# Side-chain swaps in an antibody against a KaiB domain-containing protein

The starting design is an antibody Fv that sits across a helix, a strand and neighbouring loops of a bacterial KaiB domain-containing protein. All structures and outcomes here are computed, not measured.

Target: MNEPSSTTGFEAALRDRAQQAYVLRLYVVGLTPASQRAIMRLREICEQHLAGRYQLEVIDIHLQPELAAEADIIATPTLLRLLPEPVVRIVGDLADNHRVLVGLDLRPDE

Starting design: VH: QVQLKESGPGLVAPSQSLSITCTVSGFSLTRSVVNWVRQPPGKGLEWLGMIWFDGSTYYNSALKSRLSISKDNSKSQVFLKMNSLHTDDTARYYCARDVYNFATYWGQGTTLTVSS VL: DIQMTQSPASLSASVGETVTITCRASGNVGILVAWYQQKQGKSPQLLVYYAFLLLDGVPSRFSGSGSGTQYSLKINSLQPEDFGSYYCQHSDDSSSTFGGGTKLEIK

A model of the two together, with the target as the first chain:
Amino acid sequence: MNEPSSTTGFEAALRDRAQQAYVLRLYVVGLTPASQRAIMRLREICEQHLAGRYQLEVIDIHLQPELAAEADIIATPTLLRLLPEPVVRIVGDLADNHRVLVGLDLRPDE
Amino acid sequence: QVQLKESGPGLVAPSQSLSITCTVSGFSLTRSVVNWVRQPPGKGLEWLGMIWFDGSTYYNSALKSRLSISKDNSKSQVFLKMNSLHTDDTARYYCARDVYNFATYWGQGTTLTVSS
Amino acid sequence: DIQMTQSPASLSASVGETVTITCRASGNVGILVAWYQQKQGKSPQLLVYYAFLLLDGVPSRFSGSGSGTQYSLKINSLQPEDFGSYYCQHSDDSSSTFGGGTKLEIK
Repeated sequence: MNEPSSTTGFEAALRDRAQQAYVLRLYVVGLTPASQRAIMRLREICEQHLAGRYQLEVIDIHLQPELAAEADIIATPTLLRLLPEPVVRIVGDLADNHRVLVGLDLRPDE
Repeated sequence: QVQLKESGPGLVAPSQSLSITCTVSGFSLTRSVVNWVRQPPGKGLEWLGMIWFDGSTYYNSALKSRLSISKDNSKSQVFLKMNSLHTDDTARYYCARDVYNFATYWGQGTTLTVSS
Repeated sequence: DIQMTQSPASLSASVGETVTITCRASGNVGILVAWYQQKQGKSPQLLVYYAFLLLDGVPSRFSGSGSGTQYSLKINSLQPEDFGSYYCQHSDDSSSTFGGGTKLEIK
């Protein structure tokens, strides 16, 4: 927003869009098989589609319950896409690749 | 600020018992998992055990018969007791709090020497 | 009980090089692996959790990988501050085991 528009600024903005970083947070409860599957699945998706341009934090609600309350987490697993805006919530089973890709605004094979 | 600090006797004779206290601040033991880890001089890390927020304890199977971990939530203290000390128990002893299901915040450790 | 076999025990490398440290678990441990750095005279510090996730503030030249029984910590473009000892760890809700450690010396 407050950056002036110029040829150099326009080229930087195009580069930023092509390299836009994702900031993701996954909320789980305990080290259950379901929690581990959710983490492994998300790792696969991020490495396949977002290699080199994502940050992922995994929060175990048992160890950090205040963070779940602050984010209004009511079910697990829940994936938040904090960046790019707007914030997106993906609640429930993350095993379905298409559901996660759609929720993250990602295309298959991109 | 999350802090853990170990305090213990420093020097103990063989066959006696050890008691080390981990005093914590900046977090609650009622919502935390705390581990005990030791490191003999010049050697690697050895996990001793842990205590969960509900008071459940788990121990390194090789040392289980000699170890006891307990806590006092109101005093913000975790306790490690070890019986029947050997010279092989000479090490630096750490307590560490789990975040992300792994030991994230560590104390500075306290040295125990077991010598006659 | 899970055993973690870490290699090499010691490693010498120059600033700017890329190094890899490995751990082999005696059974399938999934993503339940962490990596720690310990500088001489200091407490260990967590670098990597769940096999591949960097703790906030850890430089991006560090990366963890692996699954099943084979795990690696890679350090690209080695810096002088990276020397020290490194440990892998398997941990679940009832037990934990460290690898034997790797002493990284920078020449």

The prefixes H: and L: mark the antibody's heavy and light chains, and residues without a prefix belong to the target. Numbering is sequential along each chain.

The light chain supplies most of the packing. L:I31 and L:L32 in CDR-L1, with L:Y50, L:F52 and L:L53 in CDR-L2, cover a largely nonpolar patch around L31, I39, M40, L56 and V58. From the framework, L:Y49 hydrogen-bonds to the backbone of V58, and the L:G66 backbone to R43.

In CDR-H3, H:V99 rests against Q64, while H:Y100 hydrogen-bonds to E57 and H:N101 to D60. In CDR-H1, H:R31 forms a salt bridge with E66.

## Trial 1: L:I31F

What happens when a branched side chain in CDR-L1 becomes aromatic?

Prediction: L:I31F ranks far lower than the starting design. Isoleucine lies against Q36, I39 and M40 on the target helix. The variant cannot be placed reliably, so its contacts offer no explanation.

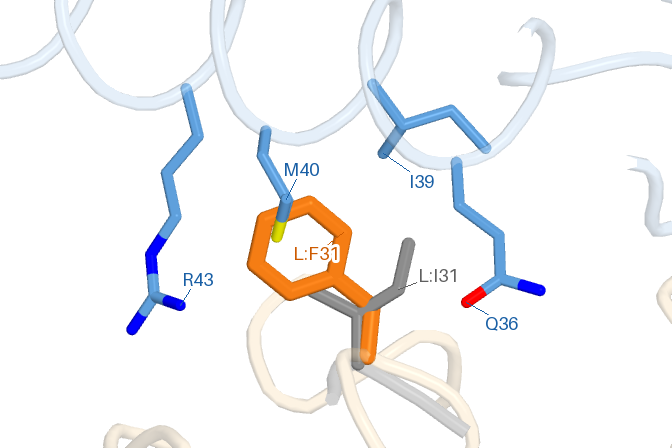
L:I31F laid onto the earlier pose, with the old side chain gray, the new one orange, and target residues Q36, I39, M40 and R43 blue. The close-ups each come from a single predicted structure, whose polar contacts are dashed; some don't hold up in repeat predictions, and the text doesn't count them.

## Trial 2: L:Y49F

How does the design fare without this framework hydroxyl?

Prediction: With L:Y49F, predicted binding is much weaker. Phenylalanine keeps the ring but cannot hydrogen-bond to the V58 backbone, and no dependable pose emerges. That bond probably helps anchor the antibody to the strand.

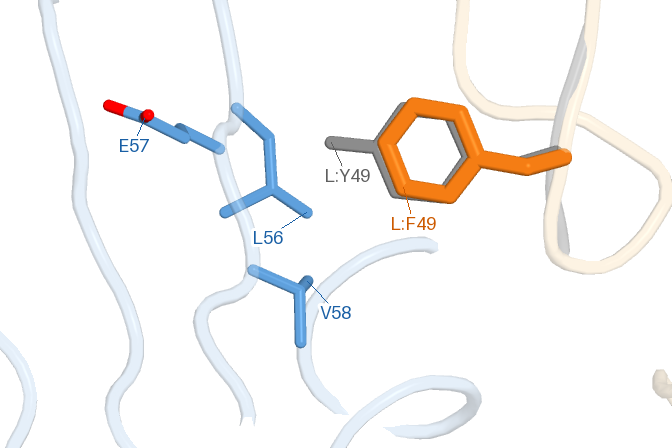
L:Y49F beside target residues L56, E57 and V58.

## Trial 3: L:L32H

What does histidine do in place of this CDR-L1 leucine?

Prediction: L:L32H ranks far below the running best. Leucine nestles against L31 and Q36, whereas the variant's placement is uncertain. A polar ring may be a poor partner for the target's nonpolar L31.

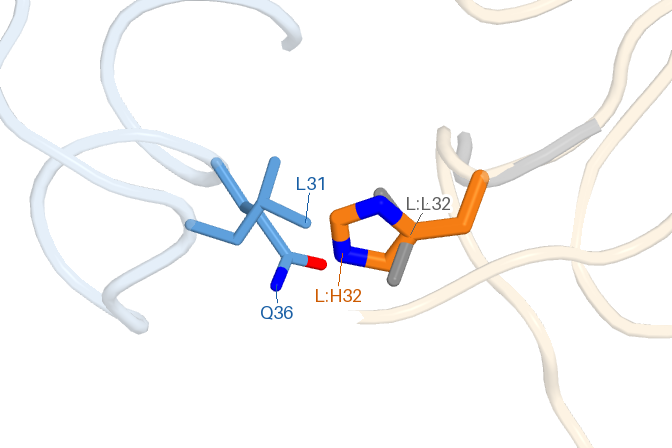
L:L32H laid onto the earlier pose, near target residues L31 and Q36.

## Trial 4: H:Y100Q

How does an amide compare with tyrosine in CDR-H3?

Prediction: H:Y100Q weakens predicted binding. Tyrosine both packs against E57 and hydrogen-bonds to it, while glutamine only grazes E57, V58, L63 and Q64. The L:G66 bond to R43 also disappears. A flexible, neutral side chain seems unable to hold E57.

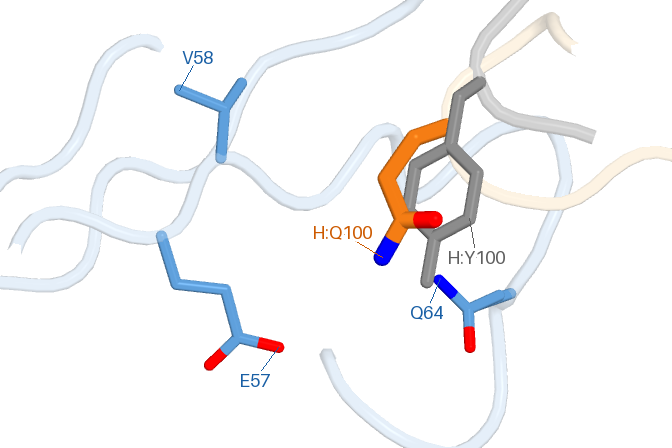
H:Y100Q with target residues E57, V58 and Q64.

## Trial 5: H:R31G

What follows from removing this CDR-H1 side chain?

Prediction: H:R31G ranks about level with the running best and is not kept. The E66 salt bridge goes, and glycine merely brushes L63. Elsewhere, H:W52 gains packing against H62 and L63 and the L:I31 backbone bonds to Q36, while L:G66 releases R43. These gains and losses may cancel.

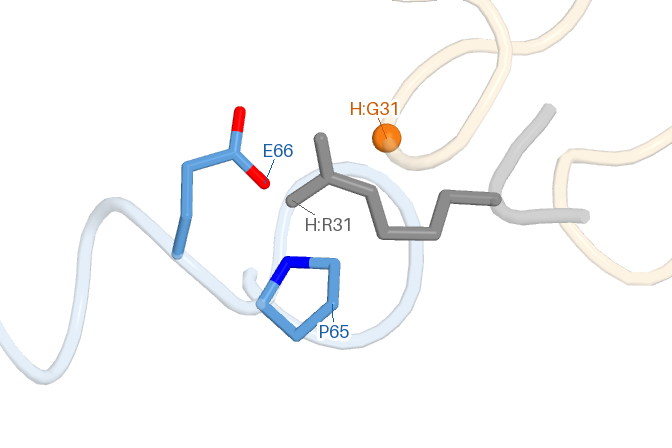
H:R31G near target residues P65 and E66.

## Trial 6: L:F52Y

What is the effect of adding a hydroxyl to this CDR-L2 ring?

Prediction: L:F52Y ranks lower. Phenylalanine lies against I39 and R43, but tyrosine keeps only R43, and the L:G66 bond to R43 is lost. Accommodating the hydroxyl may draw the ring away from nonpolar I39.

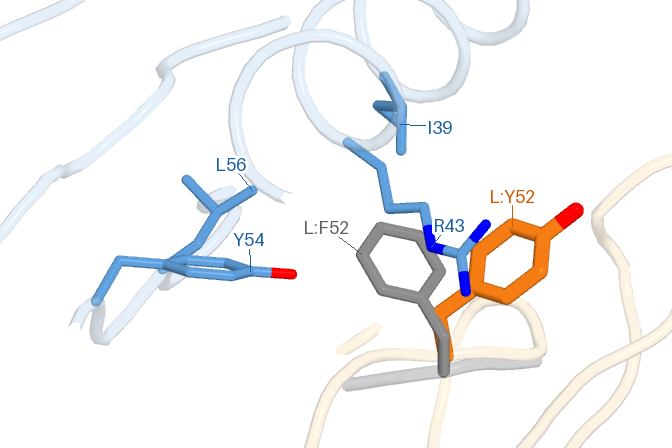
L:F52Y among target residues I39, R43, Y54 and L56.

## Trial 7: L:L32R

What if the CDR-L1 leucine becomes arginine?

Prediction: Modelled binding is far weaker with L:L32R. Leucine's packing against L31 and Q36 gives way to an uncertain pose. Together with the histidine result, this suggests that the site prefers a compact, nonpolar side chain.

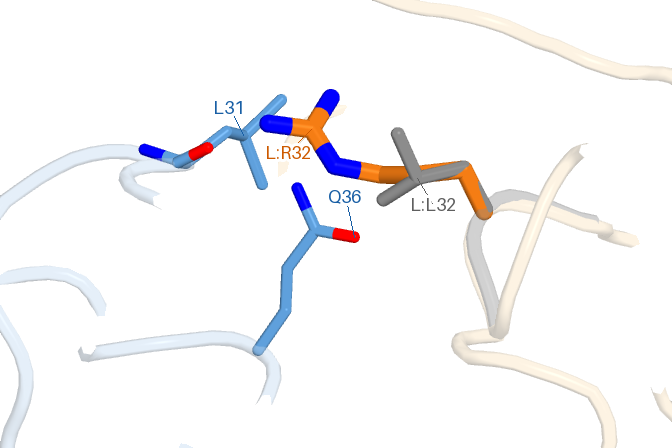
L:L32R laid onto the earlier pose, beside target residues L31 and Q36.

## Trial 8: H:F53V

How does a smaller side chain fare in CDR-H2?

Prediction: H:F53V ranks lower, so the starting design remains the running best. Phenylalanine skims H62 and L63, while valine makes no lasting contact, and the L:G66 bond to R43 drops out. Even light contact from the ring may steady the pose.

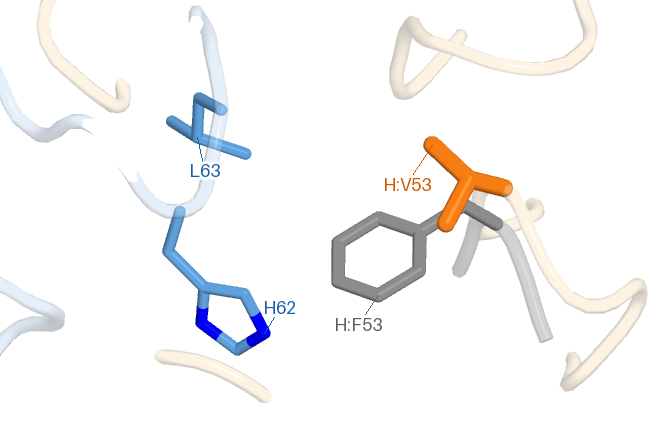
H:F53V near target residues H62 and L63.

## Trial 9: H:Y100K

What happens when lysine replaces the CDR-H3 tyrosine?

Prediction: H:Y100K strengthens predicted binding and becomes the running best. Lysine still packs against E57, but forms a salt bridge where tyrosine made a hydrogen bond, and also bonds to the V58 backbone. H:R31 gains contact with P65. Since neutral glutamine ranks lower here, pairing a positive charge with the glutamate is the likely advantage.

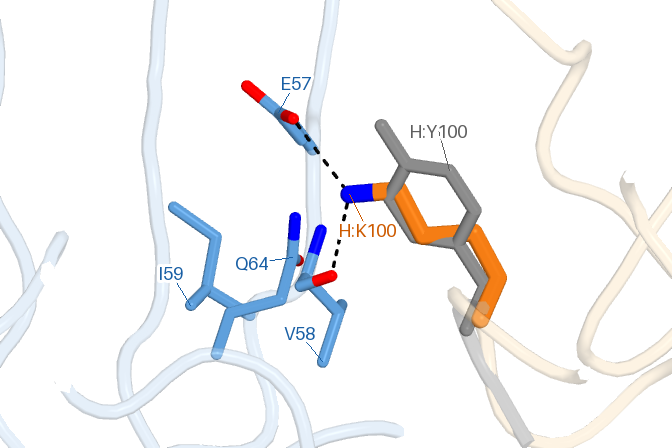
H:Y100K with target residues E57, V58, I59 and Q64.

## Trial 10: L:F52W

How does a larger ring system compare in CDR-L2?

Prediction: L:F52W ranks higher and is carried forward with H:Y100K. In the design it replaces, phenylalanine contacts I39, R43 and L56. Tryptophan keeps these and adds a hydrogen bond to Y54. Unlike tyrosine, it appears to supply a polar group without sacrificing nonpolar packing.

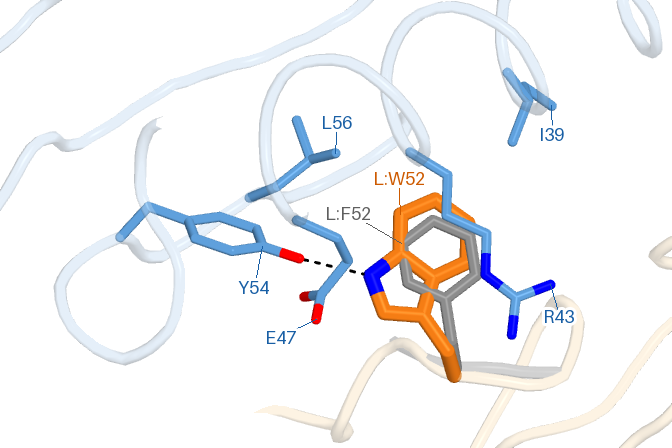
L:F52W among target residues I39, R43, E47, Y54 and L56.

## Trial 11: H:T104S

Does losing a methyl group in CDR-H3 matter?

Prediction: H:T104S leaves predicted binding essentially unchanged and is not kept. Neither threonine nor serine contacts the target steadily. H:R31 loses its packing against P65, at little apparent cost.

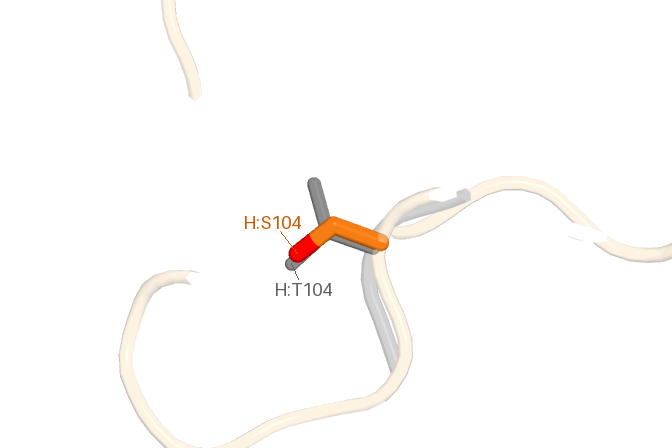
H:T104S, with no target residue close enough to draw.

## Trial 12: H:R31H + H:T104S + L:I31F

How do these swaps in CDR-H1, CDR-H3 and CDR-L1 behave together?

Prediction: H:R31H + H:T104S + L:I31F ranks about the same as the running best, which stays in place. Histidine meets P65 as arginine does, serine makes no steady contact, and phenylalanine takes over isoleucine's packing against Q36, I39 and M40.

The ring can therefore fit, despite the large drop in trial 1. The swaps already carried forward or the accompanying ones may make room for it, but this trial cannot separate them.

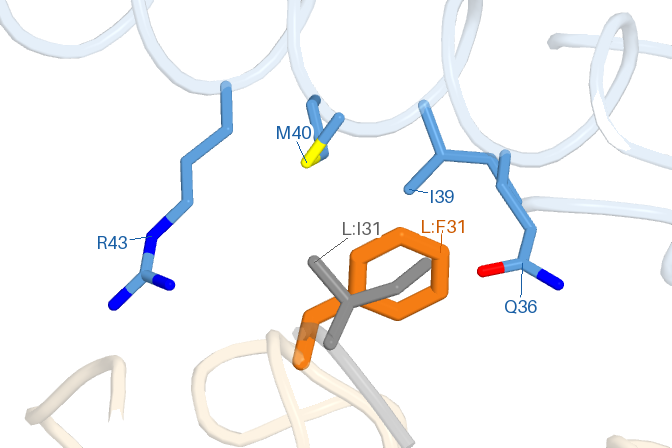
L:I31F beside target residues Q36, I39, M40 and R43.

## Trial 13: H:R31Q + L:Y50V + L:L53Y

What comes of reshaping CDR-L2 while removing a charge from CDR-H1?

Prediction: Computed binding is weaker with H:R31Q + L:Y50V + L:L53Y. Glutamine loosens the P65 contact. Where L:Y50 covers L31, I39 and V58, valine scarcely reaches L31 and V58. L:Y53 keeps leucine's contact with L56 but trades V58 for R43.

L:W52 shifts onto M40, losing I39, L56 and its bond to Y54, while H:N101 gains packing against D60. Disturbed CDR-L2 packing is a plausible cause, though no single swap can be blamed.

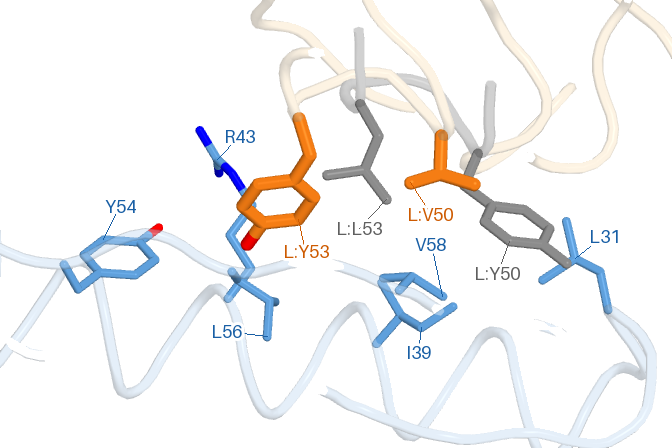
L:Y50V + L:L53Y with target residues L31, I39, R43, Y54, L56 and V58.

## Trial 14: H:V99I + H:N101G + L:W52F

What if changes in CDR-H3 accompany a return to phenylalanine in CDR-L2?

Prediction: H:V99I + H:N101G + L:W52F ranks lower. Isoleucine preserves the Q64 contact, but glycine gives up asparagine's packing against L31 and bond to D60, and only grazes L63. Phenylalanine retains I39 and R43 without L56 or the Y54 bond, and L:G66 lets go of R43. Undoing trial 10 probably contributes, and the glycine may add to the loss.

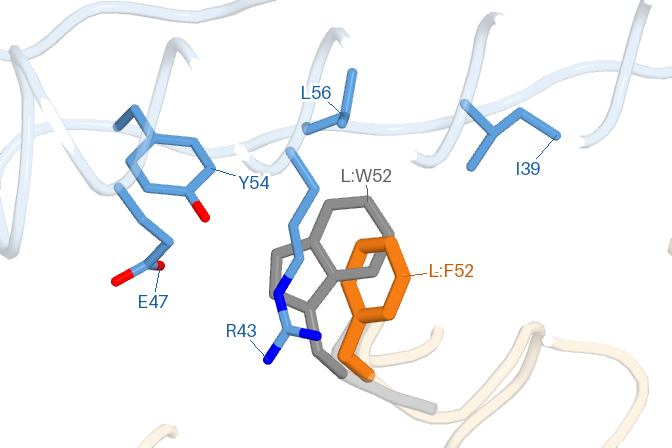
L:W52F among target residues I39, R43, E47, Y54 and L56.

## Trial 15: H:V33I + H:N101H + L:D93G

How do larger side chains in CDR-H1 and CDR-H3 combine with glycine in CDR-L3?

Prediction: H:V33I + H:N101H + L:D93G ranks higher and becomes the running best. Isoleucine settles against L63, which valine hardly reaches. Histidine keeps asparagine's L31 contact and D60 hydrogen bond, and adds packing against D60 and L63. In CDR-L3, aspartate and glycine alike only brush L31. Fuller packing around L63 may explain the gain, but none of these swaps is tested alone.

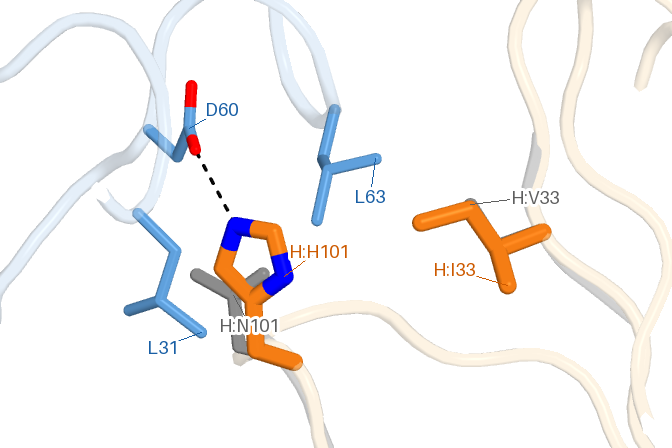
H:V33I + H:N101H with target residues L31, D60 and L63.

## The final design: H:V33I + H:Y100K + H:N101H + L:F52W + L:D93G

This overall best ranks far higher than the start, and its interface is predicted with confidence.

Final design: VH: QVQLKESGPGLVAPSQSLSITCTVSGFSLTRSIVNWVRQPPGKGLEWLGMIWFDGSTYYNSALKSRLSISKDNSKSQVFLKMNSLHTDDTARYYCARDVKHFATYWGQGTTLTVSS VL: DIQMTQSPASLSASVGETVTITCRASGNVGILVAWYQQKQGKSPQLLVYYAWLLLDGVPSRFSGSGSGTQYSLKINSLQPEDFGSYYCQHSDGSSSTFGGGTKLEIK

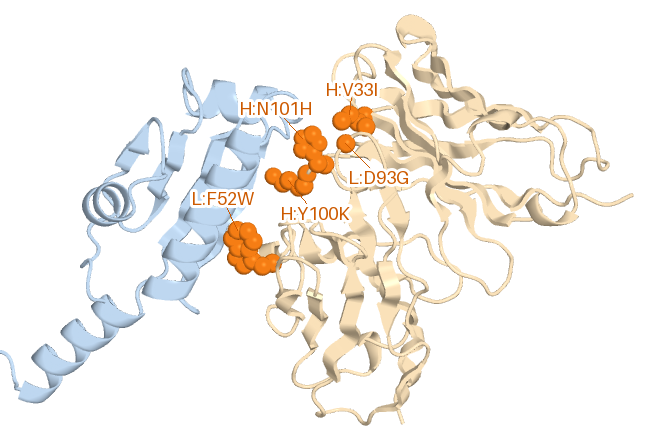
The whole final complex, with the target pale blue, the binder pale orange and side chains that differ from the start as orange spheres.

## What this target wants from a binder

On the light chain, the predictions favor nonpolar packing supported by hydrogen bonds: leucine at L:32 against L31, tyrosine at L:49 for the V58 backbone, and tryptophan at L:52 to span I39, R43 and L56 while bonding to Y54. L:I31, L:Y50 and L:L53 complete that surface.

On the heavy chain, they favor a long, positive side chain at H:100 facing E57, and an aromatic ring at H:53, which ends up against H62. Evidence from combined swaps also supports histidine at H:101 bonding to D60, isoleucine at H:33 against L63, and a branched nonpolar residue at H:99 beside Q64. H:31 and H:104 appear more tolerant.

The predictions argue against polar or charged residues at L:32, removing the hydroxyl at L:49, tyrosine at L:52, glutamine at H:100 and valine at H:53. Phenylalanine at L:31 calls for caution, because its effect depends on the rest of the design.